How can a small protein grip a surface that mixes positive charge with oily side chains and a stretch of β-strand? This site, on a putative bacterial endonuclease, offers all three, and any polar group that a binder buries there gives up water and needs a new partner. Every structure and outcome described here is a computed prediction rather than a measurement.

The target sequence: MKKSNVYLLTNKYNTVIYVGVTTDLVRRIYEHKTGVFRGFSYRYNCTKLVYYEEYSNMDMAIEREKQIKAGNRRRKEYLIRSTNPEWVDLAKEWLFPYV

The starting minibinder, 78 residues long and the first working design: MLSEEKIEEIAEDIIENMLSKDPDFKDIKYIKYERDGNYYDFEYQYVDDGQKFIRIWQVEDIGDDKIKLRSMLDYPEN

A model of the two together, with the target as the first chain:
């Protein structure tokens, strides 16, 4: 069974919110934090993980990603505040065994 | 590369999908696009509860006059 996540990233000032979906959250957050990709989120310095949801399959996660993207900024702020009111980096103690 | 006519169509389609479905996107304005290779970043301004925000949609040109909506982000306009 393959688990999938929808997640929200922000910059250090909590001003930009990026929405993503992945089948490997730990690896994806590592890639964001190390700048392995020089893509969209990199240009806006989004490396802090402030919210995520877990689903049993990718189709469910993609549908949730679309729903979150369709909403405005305030709806995304509501999601974050509901579980992470201090906007702390939820990945700050994660171990990244990648090379 | 997308034609200017296709770019305008995409910009309008994005507004219609946002505007017509959610009253929280007040005063939506298309601002511009920026291209980087096969990617087009469409920029919009909107108002939510008196605060202006910028919404950027990243669109990929996947060939044959087809596109794929990739990513989006929001930030406040100061």
């Amino acid at each position: 069974m393959k688990k999938s996540n929808v997640y929200l990233l922000t910059n250090k000032y909590n001003t930009v919110i990026y929405v993503g979906v992945t089948t490997d959250l730990v690896r994806r957050i590592y890639e964001h934090k190390t700048g392995v990709f020089r893509g969209f989120s990199y240009r806006y310095n989004c490396t802090k993980l402030v919210y995520y949801e877990e689903y049993s399959n990718m189709d469910m996660a993609i549908e949730r990603e679309k729903q979150i993207k369709a909403g405005n900024r305030r709806r995304k702020e509501y999601l974050i505040r509901s579980t992470n009111p201090e906007w702390v980096d939820l990945a700050k103690e994660w171990l990244f065994p990648y090379v | 590369m997308l034609s200017e006519e296709k770019i305008e169509e995409i910009a309008e389609d994005i507004i219609e999908n946002m505007l017509s479905k959610d009253p929280d996107f007040k005063d939506i304005k298309y601002i511009k696009y920026e291209r980087d290779g096969n990617y087009y970043d469409f920029e919009y301004q909107y108002v939510d509860d008196g605060q202006k925000f910028i919404r950027i949609w990243q669109v990929e040109d996947i060939g044959d006059d087809k596109i794929k909506l990739r990513s989006m982000l929001d930030y406040p306009e100061n």

In the first round, how do D48->E, Q58->R and L73->M rate together: helpful, harmful or neutral? Binder D48 hydrogen-bonds to target N72 and pairs with R74, binder Q58 touches target F40, and binder L73 rests on target V16, F40 and Y44.

They are predicted to be neutral and are set aside. E48 keeps the hydrogen bond but loses the salt bridge, R58 still touches F40, and M73 adds target Y18. Gains and losses may cancel.

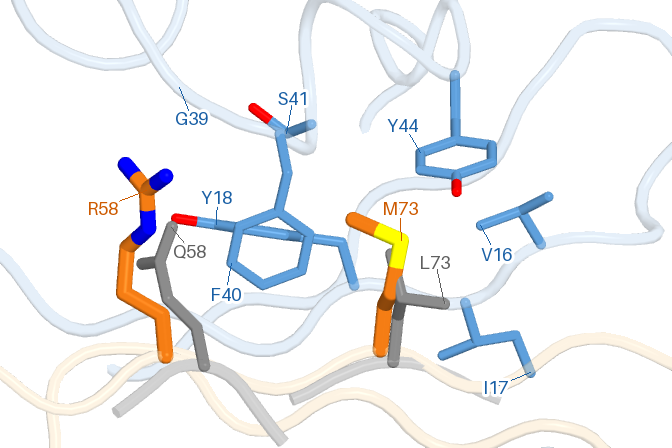
L73->M and Q58->R near target V16, Y18, F40 and Y44, with old side chains gray, new ones orange and target residues blue. Here and below, any dashes link polar atoms that lie close in one sampled model; only those that persist from model to model count as bonds in the text.

Would an F25->D variant outcompete the working design? F25, in a binder loop, lies against target A70, G71 and N72.

Plausibly not; they are modelled as evenly matched, so F25 stays. The aspartate hydrogen-bonds to target N72, which may repay the lost ring packing.

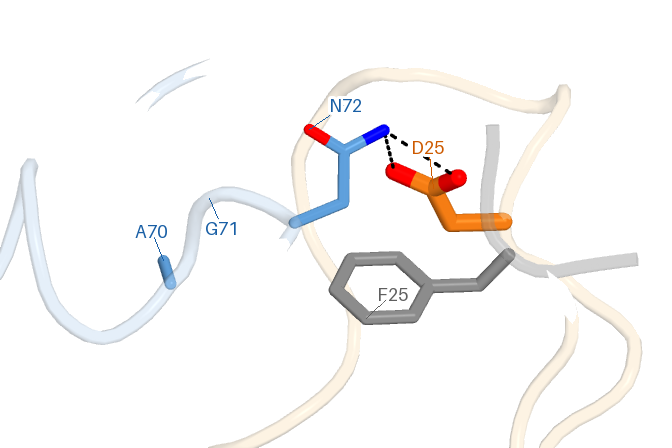
F25->D beside target A70, G71 and N72.

Would you expect D74->S to destabilise the complex? On the binder's fourth strand, D74 bonds through its backbone to target I17 and R73 and forms a salt bridge with K76.

Yes, the complex is predicted to be less stable, and D74 stays. No reliable binding arrangement emerges, but a short, neutral serine presumably cannot replace the attraction to the lysine.

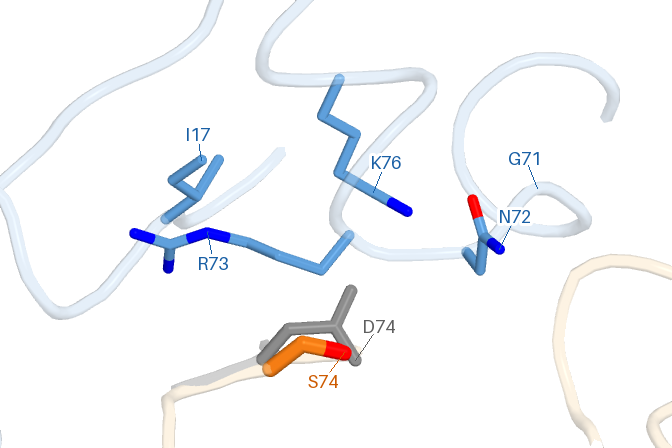
D74->S overlaid on the earlier pose, near target I17, R73 and K76.

Would S71->D and L73->R be worth keeping for binding? Both fourth-strand residues touch target F40, and L73 also reaches target V16 and Y44.

No, predicted binding declines, and both are dropped. The binder's placement becomes uncertain. Burying charges against a hydrophobic patch is probably costly, though neither mutation can be blamed alone.

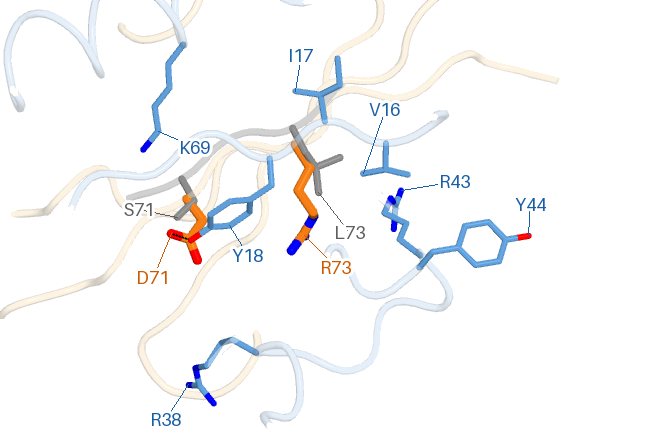
S71->D and L73->R with target V16, Y18, R43 and Y44.

Is binding lower or higher after R70->Y, M72->R and D74->N? Along the same strand, binder R70 bonds through its backbone to target K69, M72 touches target V19, K69 and K76, and D74 pairs with that K76.

Far lower, by prediction, so the working design stands. The new contacts cannot be assigned with confidence. Removing an acid and bringing arginine near two target lysines could both contribute.

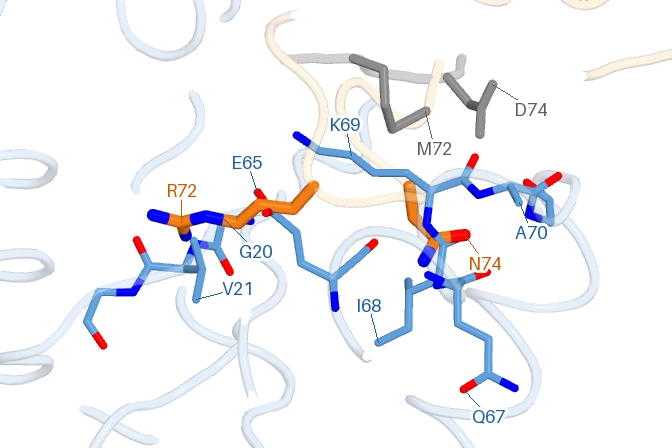
M72->R and D74->N overlaid on the earlier pose, with target V21, E65 and K69.

Does D74->E undermine what the working design does well? The binder's aspartate engages target I17, R73 and K76.

No, it builds on it in the prediction, and E74 joins the working design. Glutamate keeps the backbone bonds and salt bridge while also lying against target K76. Its extra methylene plausibly positions the same charge more comfortably.

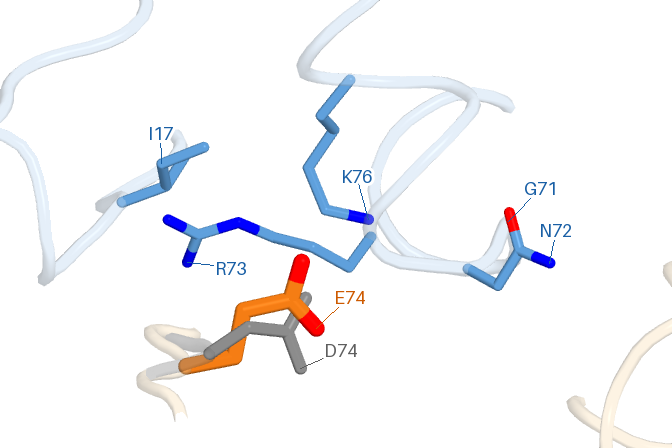
D74->E beside target I17, R73 and K76.

Does F25->Q help, hurt or make no difference? The binder's ring lies along the target's A70 to N72 stretch.

It helps predicted binding and is carried forward. Glutamine hydrogen-bonds to the backbone of target A70 and still touches N72. Unlike the aspartate tried earlier, it can donate a hydrogen bond and reaches farther, which may suit this spot.

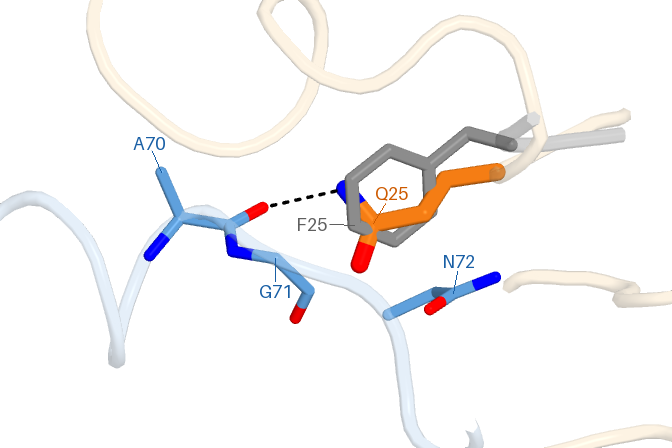
F25->Q beside target A70, G71 and N72.

Would a variant with D22->I and I56->Y outcompete the working design? Binder loop residue D22 touches target G71 and N72, bonds to the N72 backbone and pairs with R75. On the binder's third strand, I56 meets target F40 and Y44.

No, it is predicted to lose and is discarded. I22 keeps only the packing on G71 and N72, binder D24 also loses its bridge to R75, and Y56 touches only F40. Lost charge pairing is a plausible cause, although the two mutations are not separated.

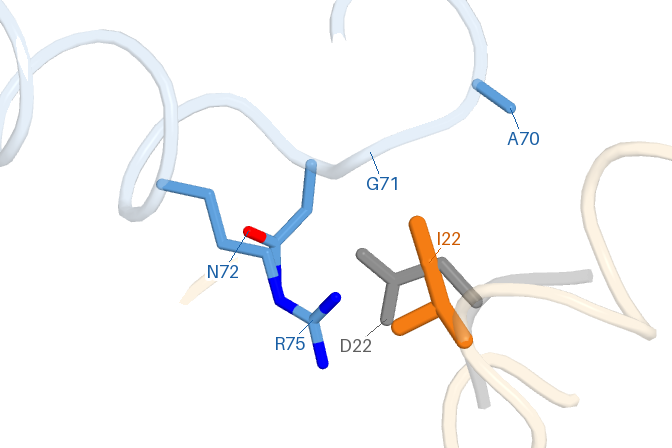
D22->I near target G71, N72 and R75.

Would you expect W57->F, K68->S and S71->A to destabilise the complex? Binder W57, on the third strand, touches target K69. On the fourth, K68 has no lasting contact, while S71 hydrogen-bonds to target Y18 and touches Y18 and F40.

No, the modelled complex is stabilised, and all three are adopted. F57 only grazes K69, S68 stays out of contact, and A71 keeps the packing without the hydrogen bond. Alanine may suit these aromatic neighbours, but this round cannot single it out.

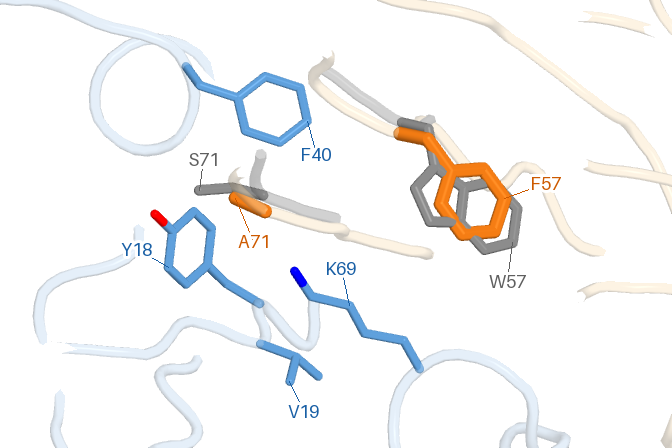
S71->A and W57->F near target Y18, F40 and K69.

Would M18->D, Y46->S and F53->E be worth keeping? M18, in the binder's first helix, touches target K69. On its strands, Y46 bonds to the backbone of target R73, and F53 leans on that arginine.

No, predicted binding declines sharply, and the set is rejected. D18 merely brushes target A70, E53 hardly reaches R73, S46 has no steady partner, and binder Q25 loses its contacts. The new acids form no salt bridges, suggesting that negative charge alone does not replace packing.

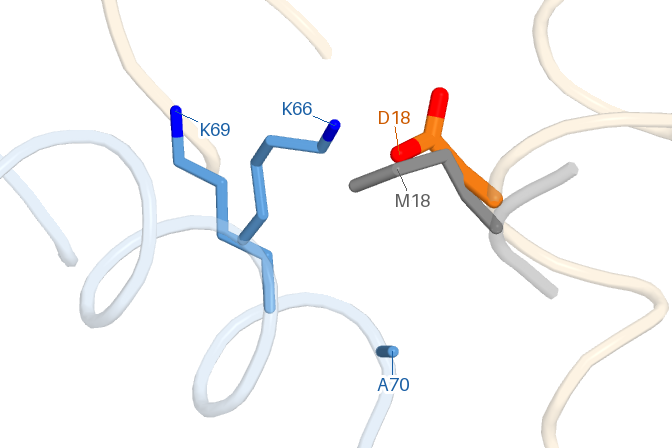
M18->D near target K66, K69 and A70.

Is binding lower or higher after M72->L? Binder M72 pairs backbone to backbone with target V19 and touches V19, K69 and K76.

Lower, as computed, so this round leaves the working design unchanged. Leucine retains everything but the K76 contact, and binder D41 leaves target F40. Shorter reach may matter, but the K76 contact also vanishes in the favourable D74->E round, so it is an incomplete explanation.

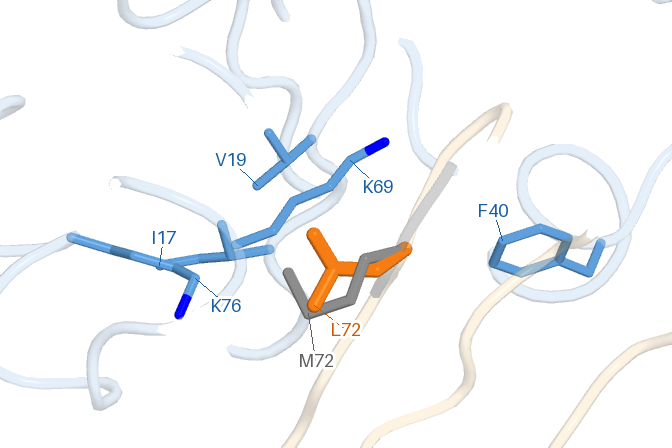
M72->L among target V19, K69 and K76.

Does pairing Y46->S with M72->L undermine the working design? Binder Y46 bonds to the target's R73 backbone, and M72 touches target V19, K69 and K76.

No, the pair improves predicted binding, and both are kept. L72 sits as in the previous round and S46 makes no steady contact. However, binder D48 now bonds to the R73 backbone, E74 gains a salt bridge to R73, and binder Y75 hydrogen-bonds to target Y44. Since leucine alone hurts, serine appears to make the difference in this setting, perhaps by giving its neighbours room.

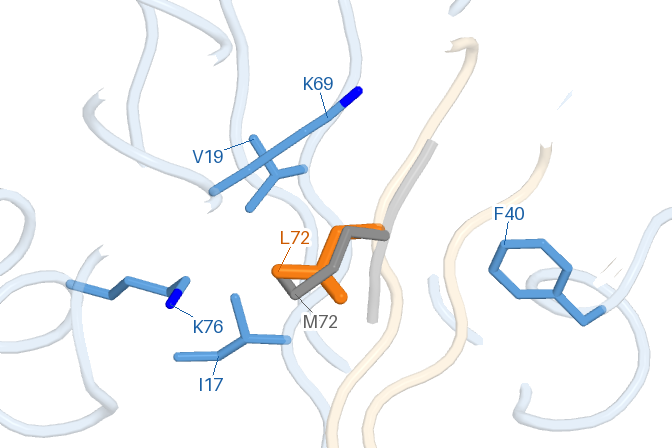
M72->L with target I17, V19, K69 and K76.

How do D22->N, F53->M and E74->L rate: helpful, harmful or neutral? Binder D22 pairs with target R75, F53 rests on target R73, and E74 bridges target R73 and K76.

Very harmful, the prediction says, and none is kept. N22 shifts to target A70, M53 still touches R73, and L74 retains packing and the backbone bond to target I17. The missing salt bridges are the likeliest cause, with each mutation's share unknown.

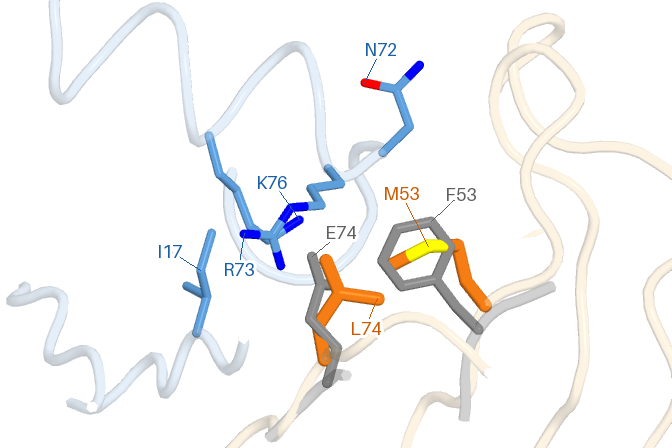
E74->L and F53->M near target I17, R73 and K76.

Would an R55->L variant outcompete the working design? R55, on the binder's third strand, sits close to the likewise positive target K76.

No, it is predicted to lose badly, and R55 stays. The variant finds no dependable placement. Removing a like charge might seem helpful, and the contacts do not explain the result.

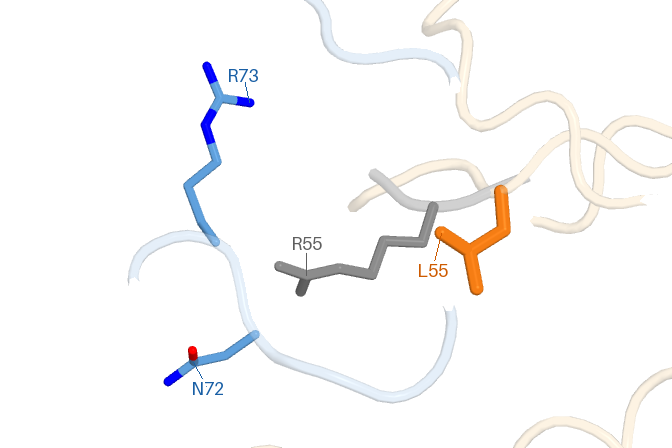
R55->L overlaid on the earlier pose, near target N72 and R73.

Would you expect I56->P and Q58->I to destabilise the complex? On that same binder strand, I56 now only skims target F40 and Y44, while Q58 touches F40.

Yes, the modelled complex is strongly destabilised, and both are dropped. The binding geometry is unresolved. Proline lacks a backbone NH and may disrupt the binder's sheet, though I58 could also contribute.

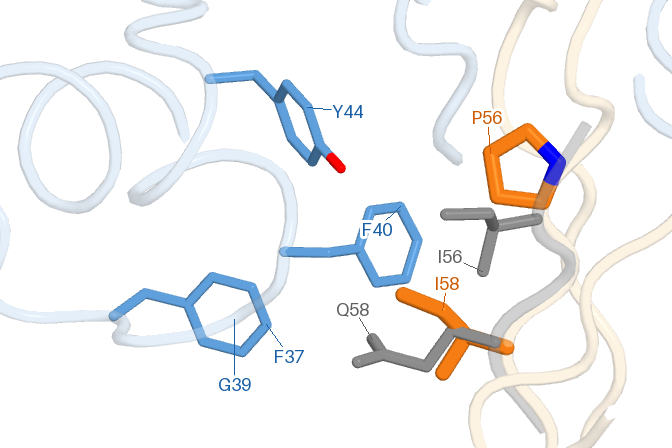
I56->P and Q58->I overlaid on the earlier pose, near target F37, F40 and Y44.

Would D22->Q, L72->F and E74->V be worth keeping? Binder D22 pairs with target R75, L72 lies against target V19 and K69, and E74 bridges target R73 and K76.

No, predicted binding falls steeply, and the working design stands. No trustworthy contacts emerge. Losing two acids probably matters, and the bulkier phenylalanine may add crowding.

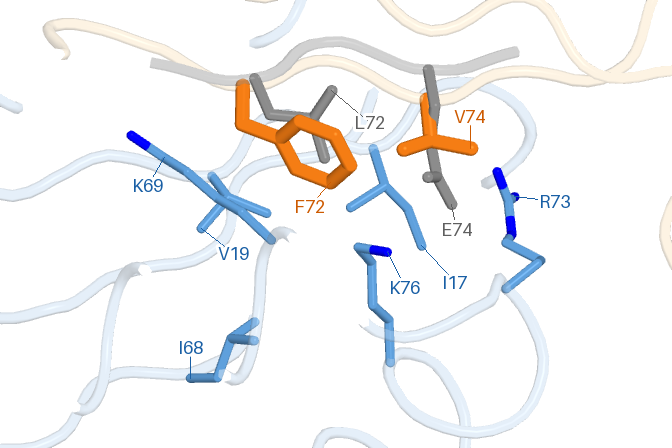
L72->F and E74->V overlaid on the earlier pose, near target V19, K69, R73 and K76.

The best design overall carries F25->Q, Y46->S, W57->F, K68->S, S71->A, M72->L and D74->E. It is predicted to bind far better than the start, with a confidently modelled interface.

Its sequence: MLSEEKIEEIAEDIIENMLSKDPDQKDIKYIKYERDGNYYDFEYQSVDDGQKFIRIFQVEDIGDDKISLRALLEYPEN

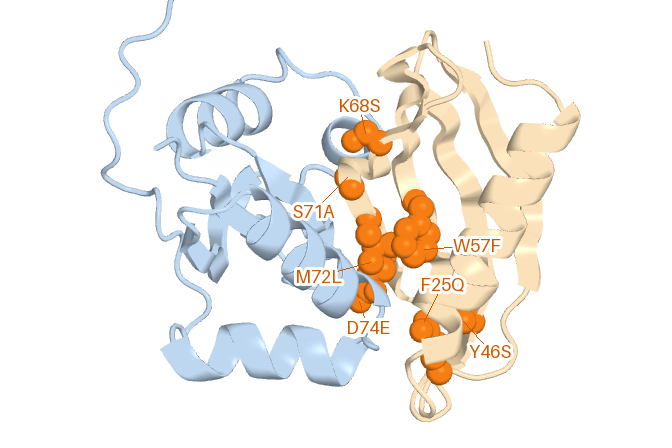
The final complex, with the target pale blue, the binder pale orange and side chains that differ from the start as orange spheres.

The predictions favor a binder whose fourth strand pairs with the target's strand, through backbone bonds from binder positions 72 and 74 to target V19 and I17. Position 74 wants an acid, preferably glutamate, facing target R73 and K76. Binder position 73 suits leucine or methionine against target V16, Y18, F40 and Y44, with a small, uncharged residue at 71. Position 72 suits methionine, or leucine when accompanied by serine at 46.

Around this strand, the favored binder offers D22 and D24 to target R75, packs M18 on target K69 and F53 on target R73, and has glutamine at 25 and arginine at 55. The predictions discourage removing the acid at 74 or putting leucine at 55. Less certainly, because the mutations come in groups, they also discourage neutralising position 22, placing charges against the hydrophobic patch, swapping packing residues for unpaired acids, and putting proline in the third strand.